Substitutions in a minibinder against a Clostridiaceae phage head closure protein

The target is a phage head closure protein from Clostridiaceae.

Target sequence: MGIRLDKIIKIQKHSVEQNENNFETEKWIDFKKFFASINNLYGREFWEAKSQHSEKTINFTIRYSKSLYDELKNKEGTKKYRIAWDNRTFDISFVDNIKYENKWINIKAIER

Starting binder sequence: NEPDLNKSRLQAVAIIIEVARKMSPKQLRKYIQQIREAAEDQDDEKYKQLLRLAAQIVQQILQQKEQQ

Co-folded model of the target and the binder:
């Protein structure tokens, strides 16, 4: 298994604010910070992603957080949140509570 | 189950300390802040308390490096 939570990532939330004259301004606000394991896809998982034109998908593994999982699994939750790490940003495509055991969350994301 | 989670929590703390020993004092000051921020974002109270302990240990590492 070998999950090493040796990186720190930020989960950022999409925010829309209105300024004067009701024009909307969009920004990303730091939401939560987690230790994570960061891995590229390998083998069958890589080739399945490639067939869907998503071969650059990165897997972020964190310890289970009910509050985060509930936010990410909500309708449009993966569009409301992104990952920031090492001055890079990643759009979340899929969130998996591994075996539904509430121990580990895999977040699949694609760098923009 | 709870014994597996405790092992996982302790392993996470050990990794933090391992990483911290390789850092400069400047990197450690930032790392301590990040550990404390991540700790407060955890729902798991045992993991939260272990991360707070890890931050204290890393602070001791920083102090030792600053003495020399």
């Amino acid at each position: 298994m070998g999950i090493r939570l040796d990186k720190i990532i930020k989960i950022q939330k999409h925010s829309v604010e209105q300024n004067e004259n009701n024009f909307e301004t969009e920004k990303w606000i730091d939401f939560k910070k987690f230790f994570a394991s960061i891995n590229n896809l390998y083998g069958r998982e890589f080739w399945e992603a490639k067939s869907q034109h998503s071969e650059k998908t990165i897997n972020f593994t964190i310890r289970y957080s009910k509050s985060l999982y509930d936010e990410l699994k909500n309708k449009e939750g993966t569009k409301k949140y992104r990952i920031a790490w090492d001055n890079r940003t990643f759009d979340i495509s899929f969130v998996d509570n591994i075996k539904y055991e509430n121990k580990w969350i895999n977040i699949k994301a694609i760098e923009r | 189950n709870e014994p597996d989670l405790n092992k996982s929590r302790l392993q996470a703390v050990a990794i933090i300390i391992e990483v911290a020993r390789k850092m400069s004092p400047k990197q450690l000051r930032k790392y301590i802040q990040q550990i404390r921020e991540a700790a407060e974002d955890q729902d798991d109270e045992k993991y939260k308390q272990l991360l707070r302990l890890a931050a204290q240990i890393v602070q001791q590492i920083l102090q030792q490096k600053e003495q020399q």

Nothing here is measured in the laboratory: every structure and every effect on binding is a model's prediction.

We begin with Ile15Trp/Asp43Trp. The binder's Ile15, in helix 1, rests against target Arg4 and Asp6, while its loop residue Asp43 hydrogen-bonds to target Ser65 and Ser67 and to the backbone of Lys66 and Ser67. Checked in silico, the pair looks like a major downgrade, with no reliable placement on the target. Either bulky ring could be responsible, and the starting design remains the current lead.

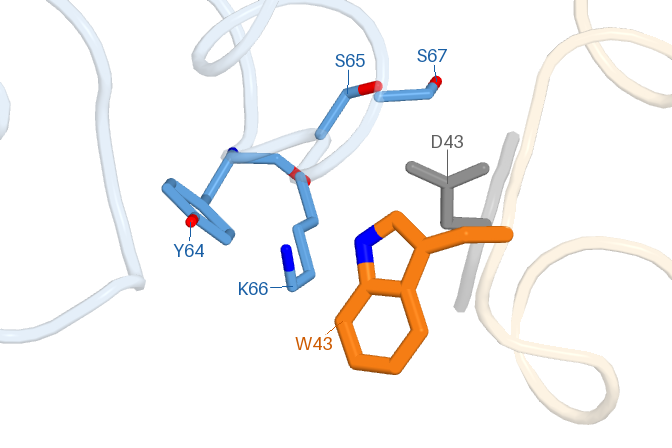
Asp43Trp overlaid on the lead's pose near target Tyr64, Ser65, Lys66 and Ser67, with the old side chain gray, the new one orange and target residues blue. The close-ups each come from a single predicted structure, whose polar contacts are dashed; the discussion ignores those that don't recur across predictions.

Gln42Ala shortens a binder loop residue that lies against target Phe34. The computed verdict is strongly detrimental. Alanine makes no lasting contact and the binder shifts, losing Glu18's salt bridge to target Arg4 and Tyr31's contact with target Ile8. The glutamine may help hold the loop in position.

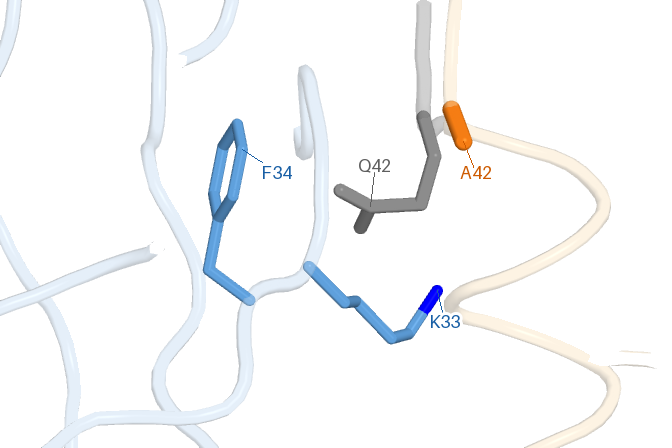
Gln42Ala beside target Lys33 and Phe34.

Asn1Asp changes the binder's first residue, which only grazes target Lys103. It is predicted to be neutral for binding, and the lead stands. The aspartate finds no stable partner, probably because a loose chain end does not hold its charge near the lysine.

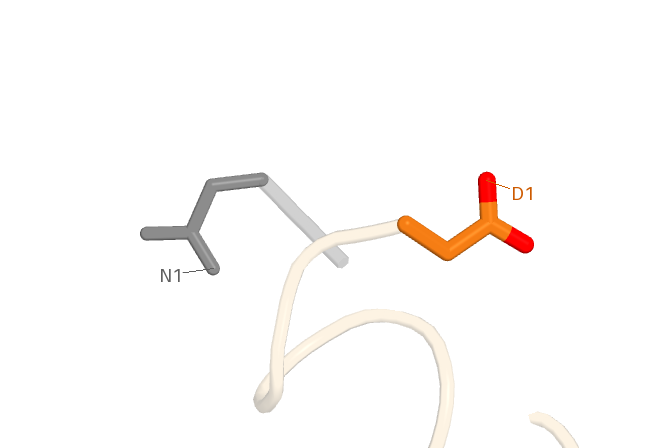
Asn1Asp, with the old binder overlaid on the new pose and no target residue close enough to show.

Ile35Val/Asp43Lys trims a helix 2 residue touching target Phe35 and reverses the charge that faces target Ser65, Lys66 and Ser67. In short, the prediction is much worse, and the complex cannot be modelled with confidence. Lysine cannot accept hydrogen bonds from backbone NH groups, which is one likely cause, though the smaller valine may contribute.

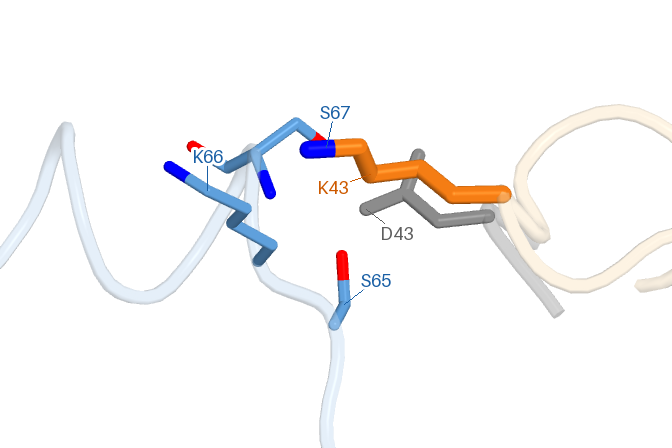
Asp43Lys overlaid on the lead's pose beside target Ser65, Lys66 and Ser67.

Asp43Gln alone replaces the carboxylate bonded to that same target segment with a longer, neutral amide. In silico, this looks like a severe downgrade, and no dependable binding arrangement emerges. Target Lys66 and Ser67 begin a helix, where exposed NH groups typically favor a negative charge, so polarity alone is probably insufficient.

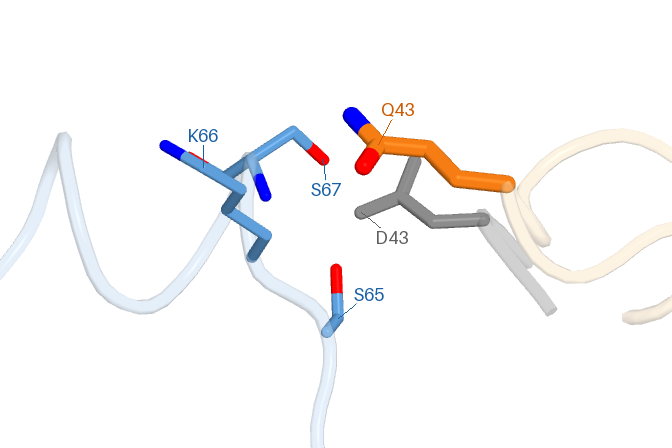
Asp43Gln overlaid on the lead's pose next to target Ser65, Lys66 and Ser67.

Val19Ala/Asp44Glu alters a helix 1 residue that brushes target Asp6 and a loop residue salt-bridged to target Arg63. The modelled verdict is detrimental. Glu44 keeps the bridge, but Ala19 has no persistent contact, and the binder loses its links from Glu18 to target Arg4 and from Gln42 to target Phe34. This variant cannot tell us which substitution is responsible.

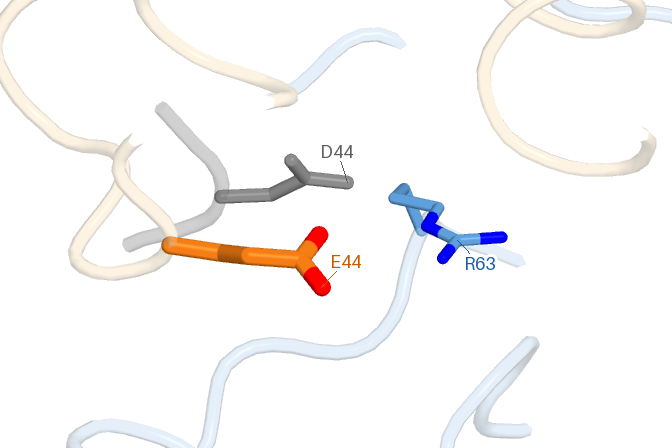
Asp44Glu with target Arg63.

Leu5Glu/Asp43Glu changes the binder's helix 1 leucine, which leans on target Lys103, and lengthens the acid bonded to target Ser65, Lys66 and Ser67. The pair is predicted to be neutral for binding and is not carried forward. Binder Glu5 touches target Asn102, while Glu43 retains hydrogen bonds to target Ser67 and adds a salt bridge to Lys32. Keeping the charge at position 43 plausibly preserves the anchor, although the two effects could offset each other.

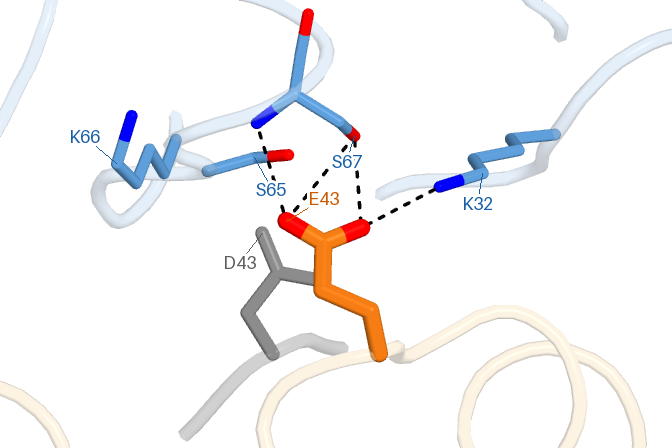
Asp43Glu among target Lys32, Ser65, Lys66 and Ser67.

Asp43Leu puts a hydrocarbon of similar shape in place of the acid that hydrogen-bonds to target Ser65, Lys66 and Ser67. Summed up, the prediction is far worse, with no trustworthy docked structure. Leucine would cover polar groups without satisfying them, again suggesting that this site needs a carboxylate.

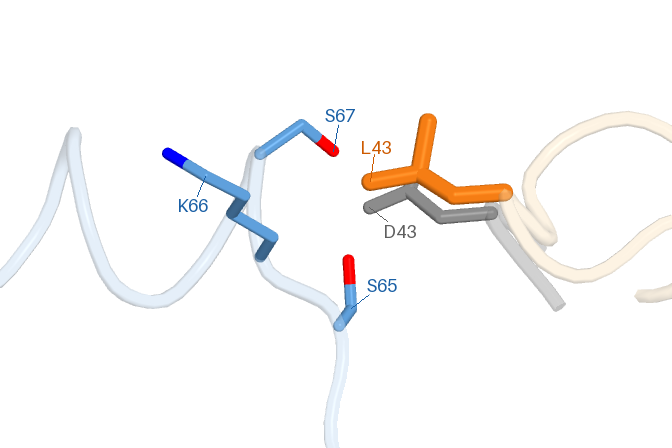
Asp43Leu overlaid on the lead's pose at target Ser65, Lys66 and Ser67.

Tyr47Gln removes a helix 3 ring that lies against target Arg63. Checked computationally, it looks like a downgrade. Glutamine hydrogen-bonds to the arginine, but the binder's Glu18 and Tyr31 lose their contacts with target Arg4 and Ile8. An aromatic ring offers arginine a broad surface, which a flexible amide probably cannot replace.

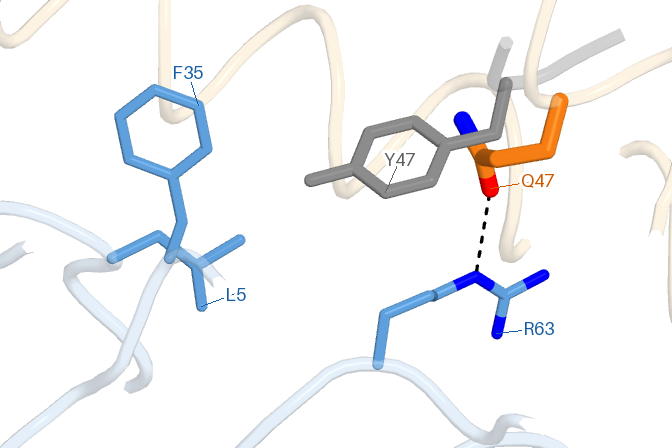
Tyr47Gln near target Leu5, Phe35 and Arg63.

Ile15Val/Glu18Ile changes two helix 1 residues, the first touching target Arg4 and Asp6 and the second salt-bridged to Arg4. The predicted verdict is detrimental. Val15 keeps both neighbors, whereas Ile18 only skims the arginine. The cost could come from the missing charge pair, the smaller side chain at position 15, or both.

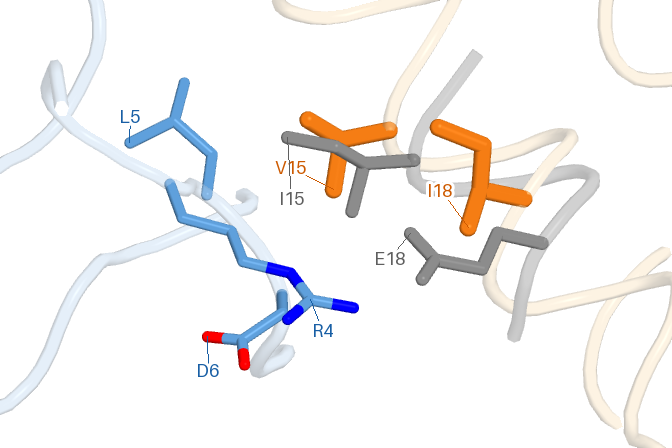
Ile15Val/Glu18Ile beside target Arg4, Leu5 and Asp6.

Asp41Asn neutralizes a helix 2 residue that sits against target Lys32 and hydrogen-bonds to the backbone of Lys33. It is predicted to be detrimental to binding. Asparagine keeps both interactions and also touches target Phe34, so the contacts do not explain the decline. A negative charge may be useful beside the two lysines.

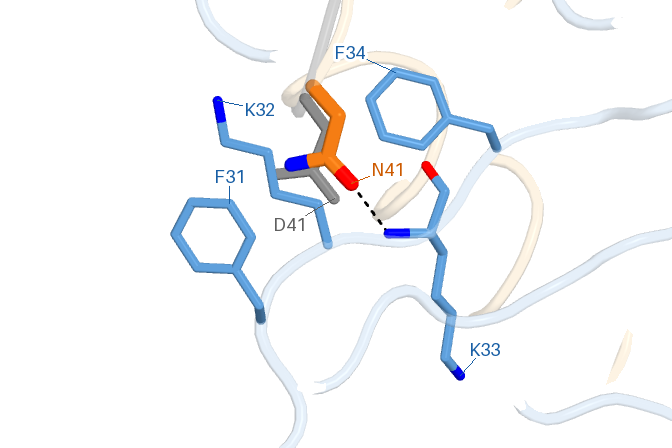
Asp41Asn alongside target Phe31, Lys32, Lys33 and Phe34.

Asp41Glu keeps that charge and adds one carbon to the side chain meeting target Lys32 and the Lys33 backbone. In brief, the prediction is much worse, and the binder's placement becomes uncertain. Reach seems to matter as well as charge, since a longer acid may overshoot the backbone hydrogen bond.

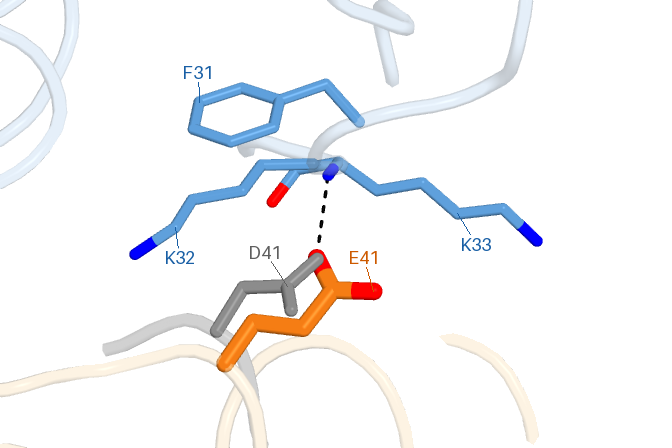
Asp41Glu by target Phe31, Lys32 and Lys33.

Ile16Arg/Asp41Thr replaces a helix 1 contact with target Phe35 and the aspartate at target Lys32 and Lys33. In silico, it looks like a large downgrade, yielding no credible complex. Threonine lacks aspartate's charge and reach, and arginine brings charge to a hydrophobic contact, so either could be the cause.

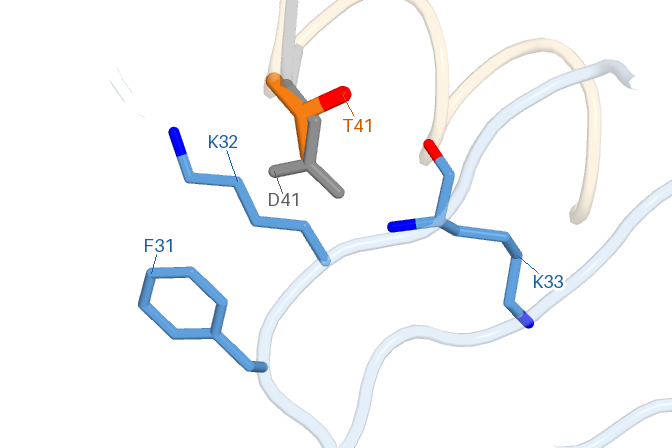
Asp41Thr overlaid on the lead's pose near target Phe31, Lys32 and Lys33.

Gln42Lys puts a positive charge on the loop residue that touches target Phe34. The computed verdict is strongly detrimental, with no convincing bound structure. Repulsion from nearby target lysines is possible, but alanine also fares badly here, so the shared cause may be the loss of glutamine's support for the loop.

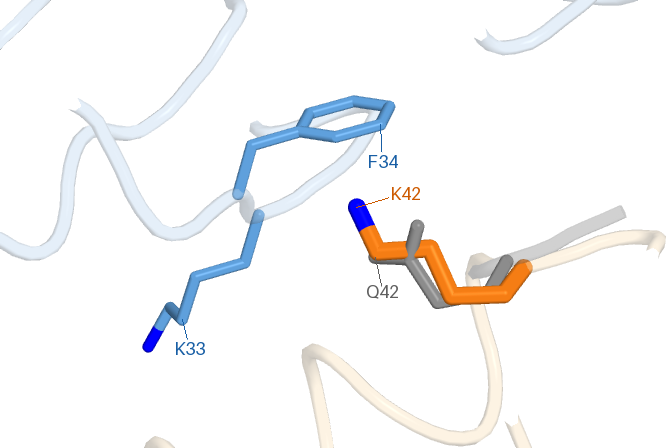
Gln42Lys overlaid on the lead's pose beside target Lys33 and Phe34.

Asp4Glu/Ala38Val lengthens a helix 1 acid at the fringe of target Lys103 and enlarges a helix 2 residue touching target Lys33 and Phe35. The pair is predicted to be beneficial for binding and becomes the current lead. Glu4 remains marginal, while Val38 additionally reaches target Phe34. Better filling of this space is a plausible reason, though neither substitution is tested alone. The binder's Gln42 loses its own contact with that phenylalanine, so this contact is unlikely to explain the sensitivity of position 42.

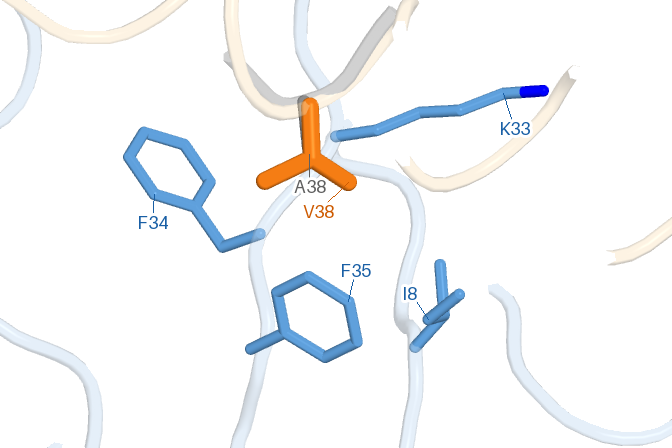
Ala38Val among target Ile8, Lys33, Phe34 and Phe35.

Asp44Glu, now made by itself on the new lead, lengthens the loop acid paired with target Arg63. In a word, the prediction is better, and this becomes the current lead. The bridge persists, the backbone of binder Leu5 hydrogen-bonds to target Arg63, and binder Leu5 and Ser8 meet target Asn102 and Lys103, respectively. The extra reach may let helix 1 settle differently, despite the loss of contacts including Glu18's bridge to target Arg4. The earlier decline with this substitution could therefore reflect Val19Ala or the different background.

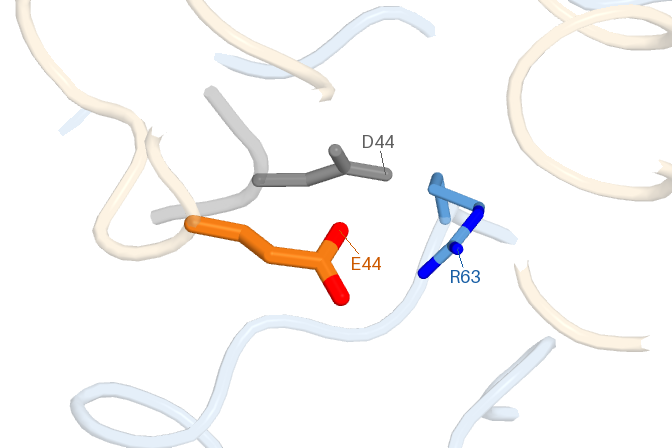
Asp44Glu and its neighbor, target Arg63.

Ile15Thr changes a helix 1 residue that, in the current lead, nestles against target Ile3, Arg4 and Leu5. Checked in silico, it looks like a downgrade. Threonine touches target Arg4 and Asp6 instead. Binder Glu18 regains its bridge, but the contacts just acquired by binder Leu5 and Ser8 disappear. Isoleucine's hydrophobic bulk and shape probably help seat the helix.

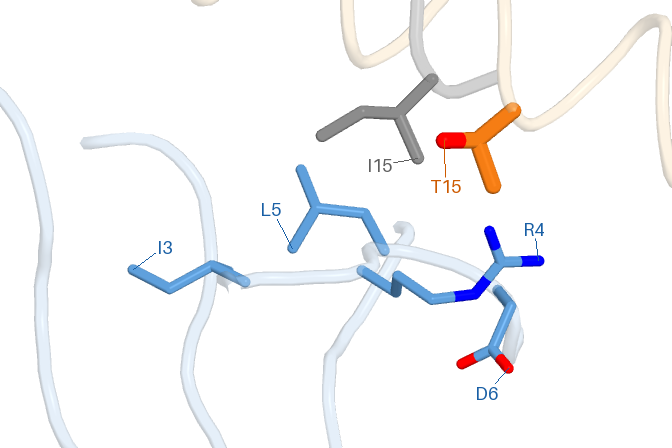
Ile15Thr beside target Ile3, Arg4, Leu5 and Asp6.

Ala12Gly/Ile15Leu removes a helix 1 methyl group touching target Trp104 and reshapes the side chain against target Ile3, Arg4 and Leu5. The modelled verdict is detrimental. Gly12 makes no lasting contact, Leu15 trades target Ile3 for Asp6, and binder Leu5 again loses its hold on target Arg63 and Asn102. Glycine may loosen the helix or leucine may fit less well, and the two cannot be separated.

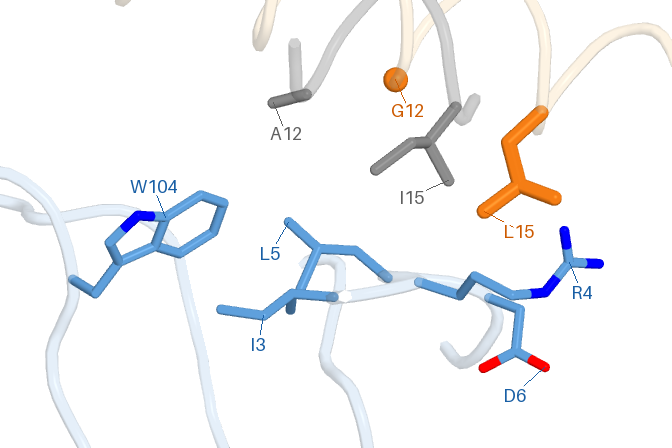
Ala12Gly/Ile15Leu near target Ile3, Arg4, Leu5, Asp6 and Trp104.

The best design overall carries Asp4Glu/Ala38Val/Asp44Glu and is predicted to bind far better than the starting binder. Its interface is modelled with confidence, and in this final model binder Glu4 forms a salt bridge with target Lys103.

Final binder sequence: NEPELNKSRLQAVAIIIEVARKMSPKQLRKYIQQIREVAEDQDEEKYKQLLRLAAQIVQQILQQKEQQ

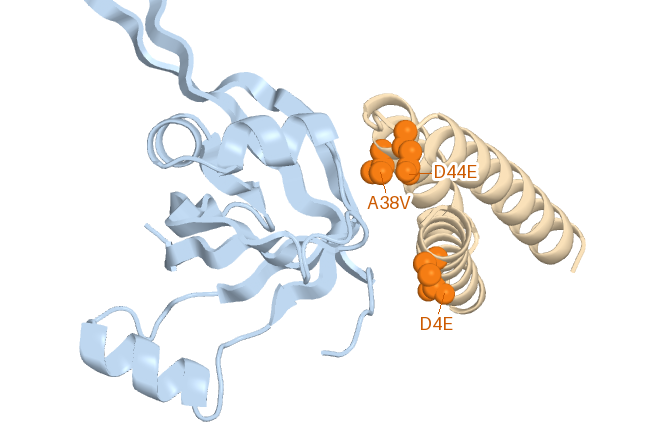
The final complex, with the target pale blue, the binder pale orange and the side chains that differ from the start as orange spheres.

For this target, the predictions favor precisely placed acids around a hydrophobic patch. Binder position 43 needs a carboxylate facing target Ser65, Lys66 and Ser67, with aspartate retained and glutamate apparently tolerated. Position 41 favors aspartate specifically, against target Lys32 and the Lys33 backbone. Target Arg63 is best served by binder Glu44 and the ring of Tyr47, and Gln42 is worth keeping although its role is unclear.

The hydrophobic patch centers on target Phe35, covered by binder Ile16, Tyr31, Ile35 and Val38, the last of which is favored together with Glu4. Along helix 1, the predictions favor Ile15 against target Ile3, Arg4 and Leu5, and less certainly Ala12 against target Trp104. They argue against neutral or positive residues at binder position 43, changes of length or charge at 41, alanine or lysine at 42, losing the ring at 47, and a small polar side chain at 15.